# Mutating an antibody Fv against the bacterial protein GX123_10760

A glycine followed directly by two arginines marks this site on the putative regulatory protein GX123_10760. It lies in a loop, offering accessible backbone beside positive charge, with a helix and strands nearby. Nothing here has been assayed, so all structures and effects on binding are computed predictions.

Target: MRMINIGFGNMVSEGRIIAVINPDSAPIRRMVQDARESKTLVDATAGRRMRAVIITDSGSIILSALQPETVAARVREGDKT

Starting Fv: VH: QVQLVQSGAEVKKPGSSVKVSCKASGYGLDDSTIHWVRQAPGQGLEWIGYIFLFIETIEYNQKFKDKATITADESTNTAYMELSSLRSEDTAVYYCARLDDDEDYWGQGTLVTVSS VL: DIQMTQSPSTLSASVGDRVTITCSASSSVSELHWYQQKPGKAPKLLIYTTSNLESGVPARFSGSGSGTEFTLTISSLQPDDFATYYCHQRRSQIYTFGQGTKVEVK

Computed backbone of the complex, before any changes:
Amino acid sequence: MRMINIGFGNMVSEGRIIAVINPDSAPIRRMVQDARESKTLVDATAGRRMRAVIITDSGSIILSALQPETVAARVREGDKT
Amino acid sequence: QVQLVQSGAEVKKPGSSVKVSCKASGYGLDDSTIHWVRQAPGQGLEWIGYIFLFIETIEYNQKFKDKATITADESTNTAYMELSSLRSEDTAVYYCARLDDDEDYWGQGTLVTVSS
Amino acid sequence: DIQMTQSPSTLSASVGDRVTITCSASSSVSELHWYQQKPGKAPKLLIYTTSNLESGVPARFSGSGSGTEFTLTISSLQPDDFATYYCHQRRSQIYTFGQGTKVEVK
Repeated sequence: MRMINIGFGNMVSEGRIIAVINPDSAPIRRMVQDARESKTLVDATAGRRMRAVIITDSGSIILSALQPETVAARVREGDKT
Repeated sequence: QVQLVQSGAEVKKPGSSVKVSCKASGYGLDDSTIHWVRQAPGQGLEWIGYIFLFIETIEYNQKFKDKATITADESTNTAYMELSSLRSEDTAVYYCARLDDDEDYWGQGTLVTVSS
Repeated sequence: DIQMTQSPSTLSASVGDRVTITCSASSSVSELHWYQQKPGKAPKLLIYTTSNLESGVPARFSGSGSGTEFTLTISSLQPDDFATYYCHQRRSQIYTFGQGTKVEVK
């Protein structure tokens, strides 16, 4: 199982990522706040600007300071086999 | 234009408290964080903690969690740090900052002097 | 806690000198940043993520390293470069600065 670095030494399983989304819209920001209230939010920004919202197949939401394009590129480049 | 403007210098007696303000302009506090860093005279920089209002997260350096209390007021776009039980070794310049990977924004610093 | 140790603590140099400052971490770090600070001023970001120059930073500044060892280099010291330099790291929401390196006039 391949792990993707999502900033500051935090890793997520490549196969568990459903979507990587820009946090600019009100619906996405509401989804993040709902995840916080449900205790399914993981803050991996390490105190930096939130740039990406990562949705996992368990329904957990992970916040990253990496650009969504950077996370997506790391997922794509990791497919070696 | 992102700016962080801090409250003015303070002179305090040992055992008292002080509250330093940090007003943000050019952006809202709703999707970013504010860090607090101190620098004692002739010394290096020490990270105190941060607040991330959007998800209501506050994190402290273990060294400061009984010394500092970080809060914010979203309606005035202002972050605060209160220092309690002041001692002479708390004499320092206290900075607020927004730390992005490719661009930082720092307040001008607030000198807190603790002397009898 | 990751401790950051800079070397040297103080460095005397002349304009035109090549200046090298090292930063050693007590355990491996993935990213390291460099700040410049002049008296009475807030720190200024010079280099982010080990080797990337911040906008407006002269090309004479460079950064390198990985793991536990990192270097800031000024290829030809200019009068504006006399200052204190700090390395800085973050890992798992823990932020640490080196103790600083003062670069002063010889």

Numbering runs sequentially along each chain. Binder residues carry VH or VL, and unlabelled residues belong to the target. Each variant is built on, and compared with, the best design so far.

## VH Tyr50Thr

VH Tyr50, in CDR-H2, rests against Ala46 and Gly47. Threonine here is predicted to impair binding severely, and the mutation is dropped. No reliable pose emerges. A broad ring can cover a stretch with so little side chain, whereas threonine probably falls short.

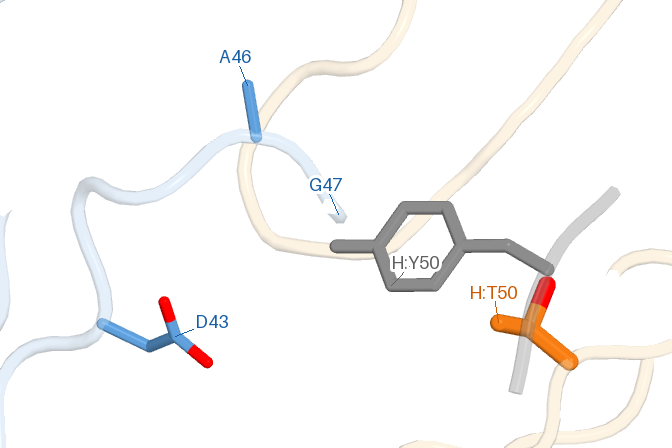
VH Tyr50Thr near Asp43, Ala46 and Gly47, with the old side chain gray, the new one orange and target residues blue. Here and below, any dashes link polar atoms that lie close in one sampled model; the text counts only contacts that most of the models share.

## VH Asp30Ser

VH Asp30, in CDR-H1, forms a salt bridge with Arg29 on the helix. The mutation is predicted to be neutral and is not kept. Serine only grazes Arg29, and VL Gln93 leaves Ala46. The bridge seems dispensable, perhaps because VH Asp31 also pairs with this arginine.

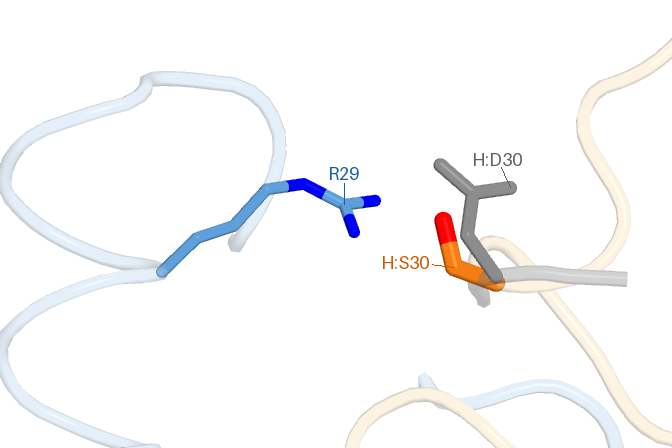
VH Asp30Ser beside Arg29.

## VH Asp31Glu

VH Asp31 lies against Arg29 and pairs with its charge. The variant comes out level in the prediction, so aspartate stays. The longer glutamate hardly reaches Arg29 at all, suggesting that this salt bridge, too, can be spared.

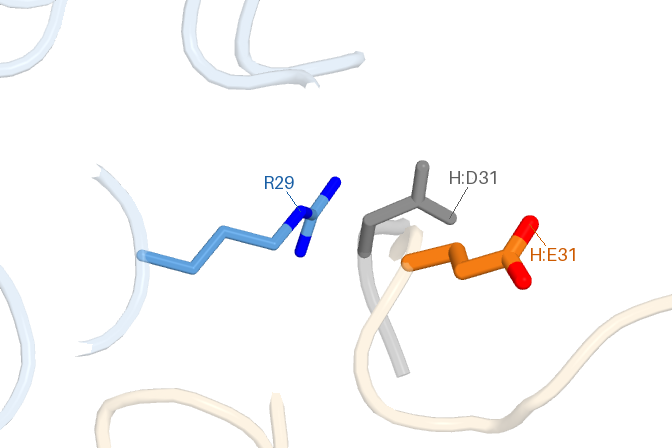
VH Asp31Glu beside Arg29.

## VH Asp104Asn and VL Arg90Pro

VH Asp104, in CDR-H3, has no stable target contact. VL Arg90, in CDR-L3, leans on Phe8 and Arg48, bringing like charges together. The pair is expected to leave affinity about unchanged and is set aside.

VH Asn104 stays clear of the target, and the proline just brushes Phe8 and Arg48. VH Asp100 gains a hydrogen bond to the Arg49 backbone, and VH Glu103 a salt bridge with Arg49. These gains and reduced repulsion may offset the lost packing.

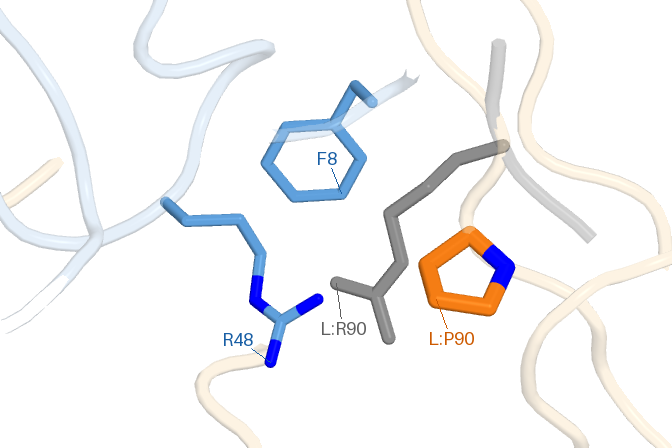
VL Arg90Pro near Phe8 and Arg48.

## VH Asp100Pro and VL Arg90Glu

VH Asp100 hydrogen-bonds to Arg48 through its backbone, while VL Arg90 contacts Phe8 and Arg48. The predicted effect is neutral, and neither mutation is kept.

Proline preserves the backbone bond. Glutamate retains the packing and forms a salt bridge with Arg48, but VH Asp101 loses its own bridge there. The arginine may simply have changed partners.

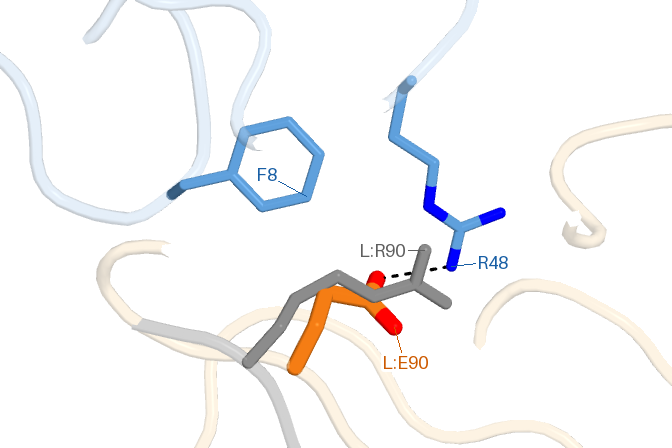
VL Arg90Glu near Phe8 and Arg48.

## VH Asp31Asn and VL Arg91Gly

VH Asp31 engages Arg29, and VL Arg91 only skims Phe8. Together the mutations are predicted to improve binding, and both are carried forward.

VH Asn31 turns to Arg49 and Met50, making a backbone-to-backbone hydrogen bond with the latter. VL Gly91 is in marginal contact with Arg48. VH Tyr50 gains a bond to the Gly47 backbone and VH Phe52 meets Asp43, although VH Glu56 loses Arg36. Better backbone pairing could explain the gain, as could removing a positive charge near an arginine-rich surface; neither mutation is isolated.

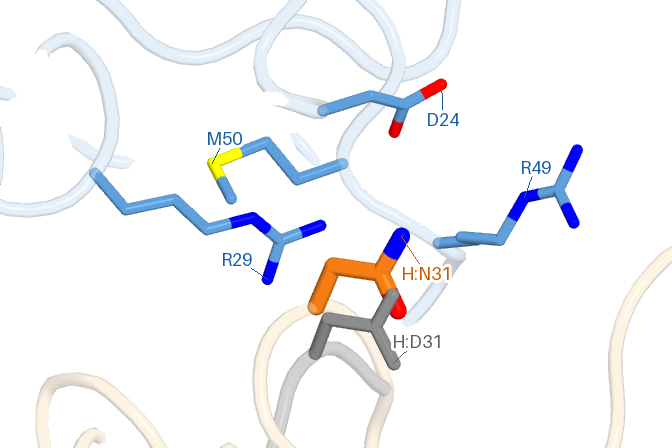
VH Asp31Asn among Asp24, Arg29, Arg49 and Met50.

## VH Asn31Gln and VL Glu31Lys

VH Asn31 sits against Arg49 and Met50, bonding to the Met50 backbone. VL Glu31, in CDR-L1, forms a salt bridge with Arg48. This variant falls far behind in the prediction and is discarded.

Its pose is too uncertain to read. Lysine would likely repel Arg48, and the longer glutamine might fit poorly beside Met50, but their effects cannot be separated.

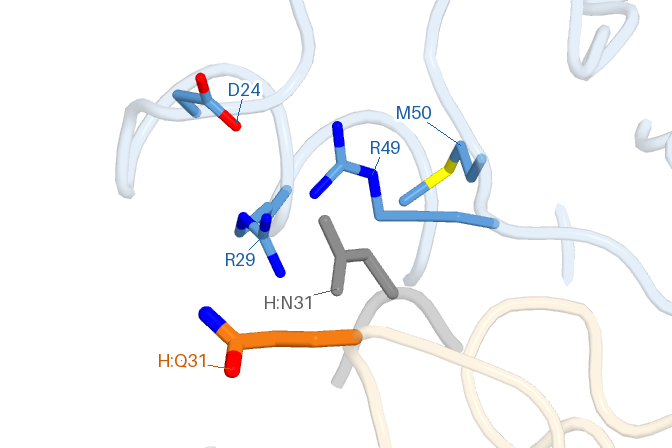
VH Asn31Gln, laid onto the earlier design's pose, near Asp24, Arg29, Arg49 and Met50.

## VH Asp30Tyr, VH Phe54Tyr and VL Arg90Gln

VH Asp30 pairs with Arg29. VH Phe54, in CDR-H2, nestles among Arg29, Val32, Gln33 and Met50. VL Arg90 now lies along Arg48 with a backbone hydrogen bond. The combination is expected to reduce affinity and is not kept.

VH Tyr30 rests on Arg29, VH Tyr54 bonds to the Pro23 and Arg29 backbones, and VL Gln90 retains only packing. VH Asn31 stops packing against Arg49 and Met50, and VL Tyr95 loses a bond to Arg48. Burying a hydroxyl may cost more than its new bonds repay, though any of the mutations could be responsible.

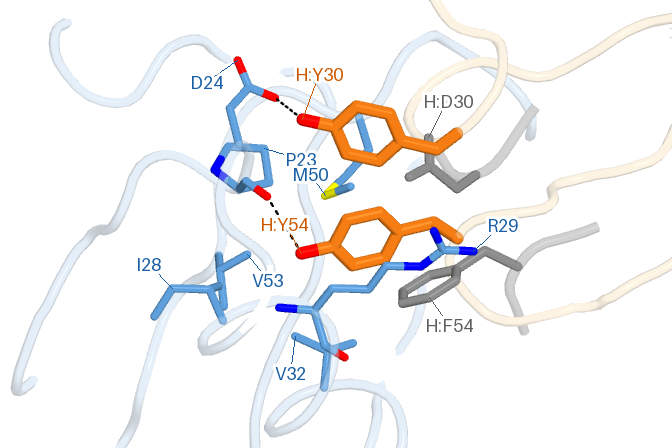
VH Phe54Tyr and VH Asp30Tyr with Pro23, Asp24, Ile28, Arg29, Val32, Met50 and Val53.

## VH Gly28Thr

VH Gly28, in CDR-H1, makes no lasting target contact. The prediction is essentially unchanged, and glycine stays. Threonine also remains out of reach, which probably explains the indifference. Elsewhere, VH Ile55 regains Leu63 while VH Asn31 packs less closely.

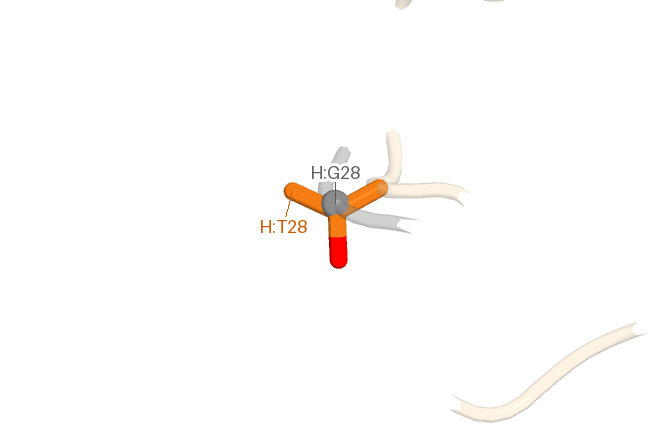
VH Gly28Thr, with no target residue close enough to draw.

## VH Ile55Leu

VH Ile55, in CDR-H2, fits against Arg36, Leu41 and Asp43, between helix and strand. Leucine is predicted to be deleterious and is dropped. It keeps Arg36 and Leu41 but loses Asp43, as does VH Phe52. The two isomers are similarly hydrophobic, so isoleucine's branching near the backbone probably suits this space better.

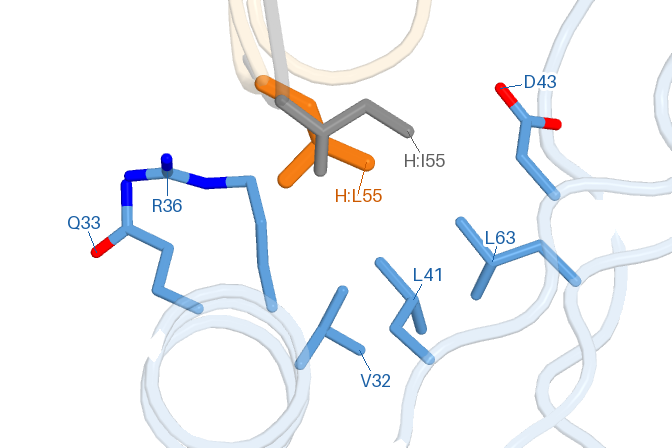
VH Ile55Leu among Val32, Gln33, Arg36, Leu41, Asp43 and Leu63.

## VH Asp30Val and VH Thr33Tyr

VH Asp30 pairs with Arg29, while VH Thr33, in CDR-H1, touches Gly47 and hydrogen-bonds to its backbone. In the prediction this variant scores below the best design so far, which stays.

Valine scarcely meets Arg29. Tyrosine bonds to Asp43 and Thr45 and covers Gly47 and Arg48, but neither it nor VH Tyr50 now bonds to the Gly47 backbone. Since serine was tolerated at VH position 30 earlier, crowding by the new ring is a plausible, unproven cause.

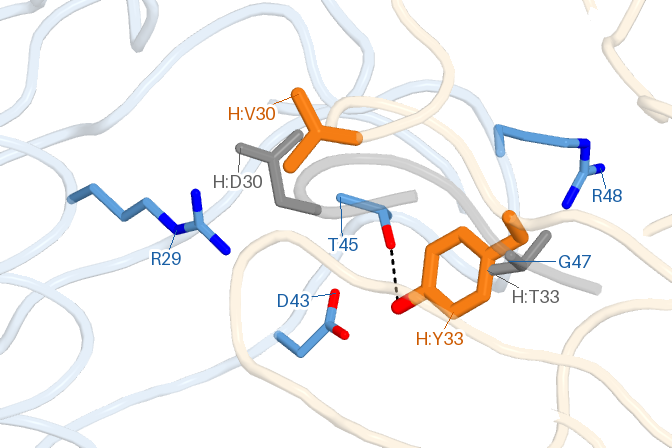
VH Thr33Tyr and VH Asp30Val near Arg29, Asp43, Thr45, Gly47 and Arg48.

## VL Tyr95Asn

VL Tyr95, in CDR-L3, hydrogen-bonds to Arg48 and the Ala46 backbone. Asparagine is expected to enhance affinity and is carried forward.

It makes no stable target contact itself. Instead, VH Thr57 bonds to Asp43, and VH Asp100 settles against Arg48 and bonds to the Arg49 backbone. Some bonds to the Met50 and Gly47 backbones disappear. The benefit looks indirect, perhaps from letting VH shift along the loop.

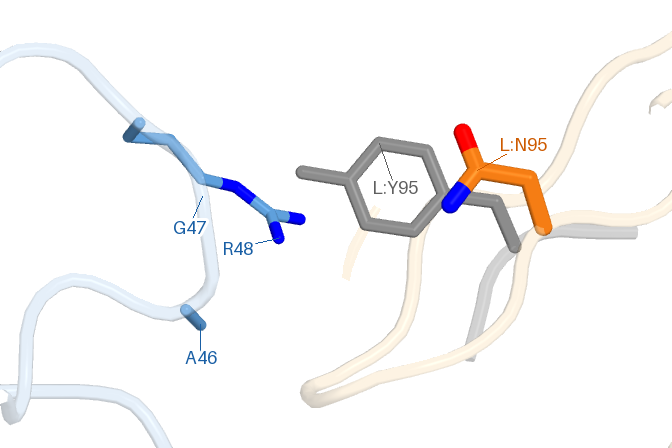
VL Tyr95Asn near Ala46, Gly47 and Arg48.

## VH Ser32Asp and VH Phe52Leu

VH Ser32, in CDR-H1, has no steady partner on the target. VH Phe52, in CDR-H2, lightly brushes Asp43, Thr45, Arg48 and Met50. The pair is predicted to be neutral and is not adopted.

Aspartate forms a salt bridge with Arg49, and leucine settles on Met50. However, VH Thr33 and VH Asn31 lose bonds to the Gly47 and Met50 backbones, so gains and losses may cancel.

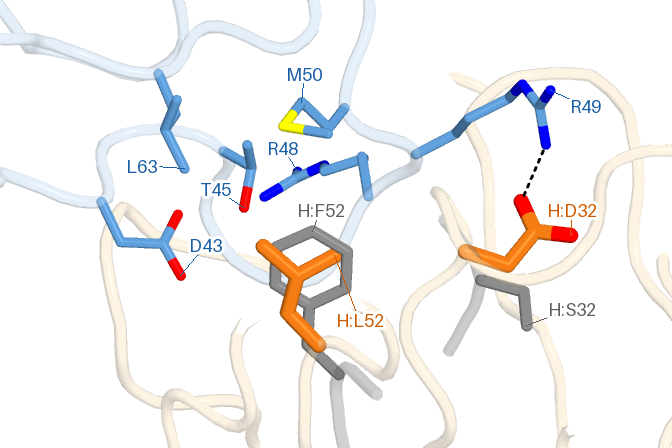
VH Phe52Leu and VH Ser32Asp near Asp43, Thr45, Arg48, Arg49, Met50 and Leu63.

## VH Asp30Ser, VH Ile55Thr and VH Asp102Pro

VH Asp30 pairs with Arg29. VH Ile55 contacts Arg36, Leu41 and Asp43, with a backbone bond to Arg36. VH Asp102, in CDR-H3, no longer holds a target contact. These mutations are predicted to impair binding greatly and are discarded.

No trustworthy pose results. The serine was neutral alone in the starting design, so suspicion falls on the smaller, polar threonine beside Leu41, or on proline distorting CDR-H3.

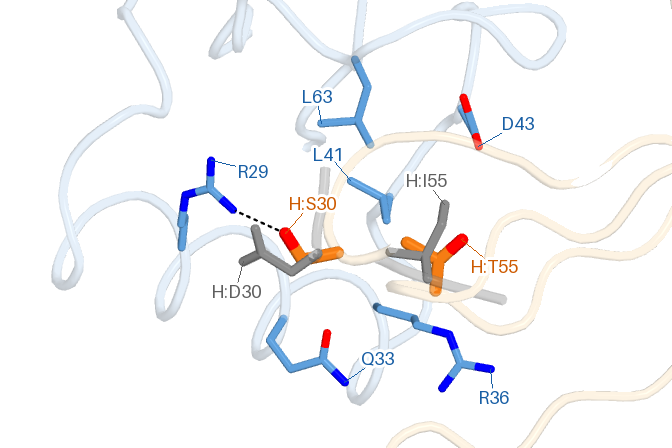
VH Ile55Thr and VH Asp30Ser near Arg29, Gln33, Arg36, Leu41, Asp43 and Leu63.

## VL Val29Ile and VL Asn95Tyr

Neither VL Val29, in CDR-L1, nor VL Asn95 steadily contacts the target. The variant comes out behind in the prediction, and neither mutation is kept.

Isoleucine stays off the target. Tyrosine restores its bonds to Ala46 and Arg48, while VH Thr57 and VH Asp100 lose the contacts they had gained. This largely reverses the earlier rearrangement and may explain the setback, although isoleucine could contribute.

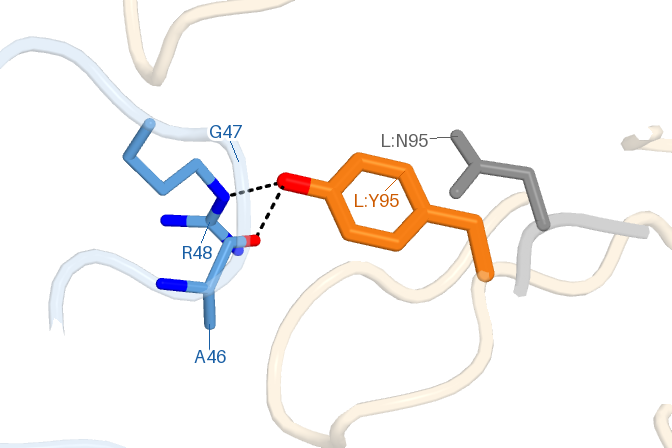
VL Asn95Tyr near Ala46, Gly47 and Arg48.

## VH Phe54Val and VH Glu103Asp

VH Phe54 spans Arg29, Val32, Gln33 and Met50, and VH Glu103, in CDR-H3, forms a salt bridge with Arg49. Affinity is expected to drop sharply, so both stay as they were.

Valine keeps a backbone bond to Gln33 but packs only against Met50, and aspartate loses Arg49. Both replacements seem too short. Lost packing along the helix is a likely cost, though the broken bridge may share the blame.

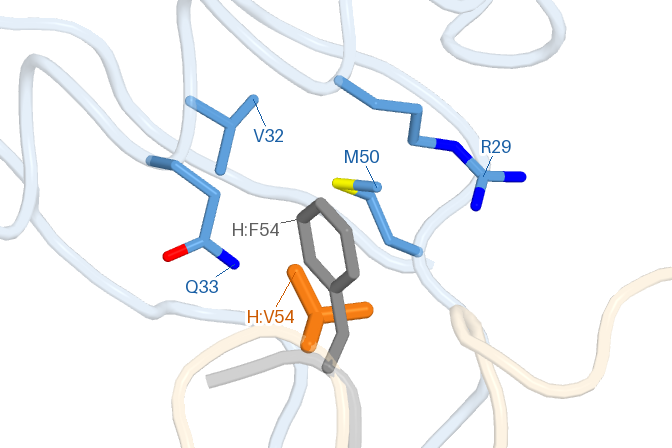
VH Phe54Val among Arg29, Val32, Gln33 and Met50.

## VH Thr33Ser, VH Phe52Leu and VL Asn95Tyr

VH Thr33 touches Gly47 and bonds to its backbone, VH Phe52 makes only glancing contacts, and VL Asn95 has no stable ones. The combination is predicted to be beneficial and is kept.

Serine stays against Gly47 without the bond, and leucine touches the target only lightly. Tyrosine bonds to Ala46 and Arg48 and now also rests on Arg48. VH Asn31 bonds to Asp24 and Arg29 and recovers its backbone pairing with Met50. Smaller VH side chains may let the loop accommodate the tyrosine that fared less well before, but no single mutation can be credited.

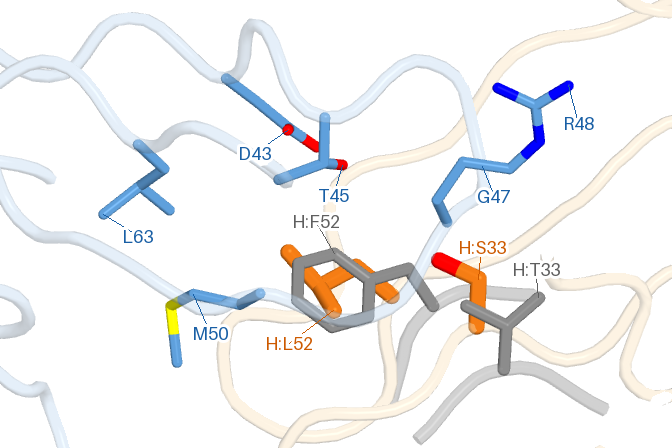
VH Phe52Leu and VH Thr33Ser near Asp43, Thr45, Gly47, Arg48, Met50 and Leu63.

## The final design

This last variant is the overall best, with a confidently modelled interface and predicted binding far better than the start. It carries VH Asp31Asn, VH Thr33Ser, VH Phe52Leu and VL Arg91Gly; VL position 95 is back to tyrosine.

Final Fv: VH: QVQLVQSGAEVKKPGSSVKVSCKASGYGLDNSSIHWVRQAPGQGLEWIGYILLFIETIEYNQKFKDKATITADESTNTAYMELSSLRSEDTAVYYCARLDDDEDYWGQGTLVTVSS VL: DIQMTQSPSTLSASVGDRVTITCSASSSVSELHWYQQKPGKAPKLLIYTTSNLESGVPARFSGSGSGTEFTLTISSLQPDDFATYYCHQRGSQIYTFGQGTKVEVK

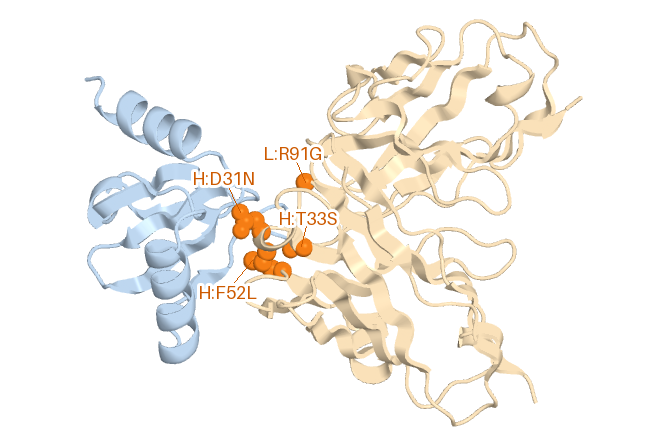
The final complex, with the target pale blue, the binder pale orange and side chains that differ from the start as orange spheres.

## What this target wants from a binder

The predictions favor shape fit from CDR-H2: tyrosine at VH position 50 over Ala46 and Gly47, phenylalanine at VH 54 between the helix and Met50, and isoleucine at VH 55 against Arg36 and Leu41. Single mutations support the tyrosine and isoleucine; the phenylalanine's case rests on combinations.

Around the loop, they favor compact polar residues, with asparagine at VH 31 beside Met50 and serine or threonine at VH 33. Arg48 is met by glutamate at VL 31, with glycine nearby at VL 91. Whether VL 95 does better as tyrosine or asparagine appears to depend on its neighbors.

The predictions argue against shrinking the CDR-H2 anchors and, less directly, against bulk at VH 33 or positive charge at VL 31. Variants that only removed a salt bridge to Arg29, or added one to Arg48 or Arg49 alongside another mutation, came out level, so charge pairing appears to be a weaker guide here than fit.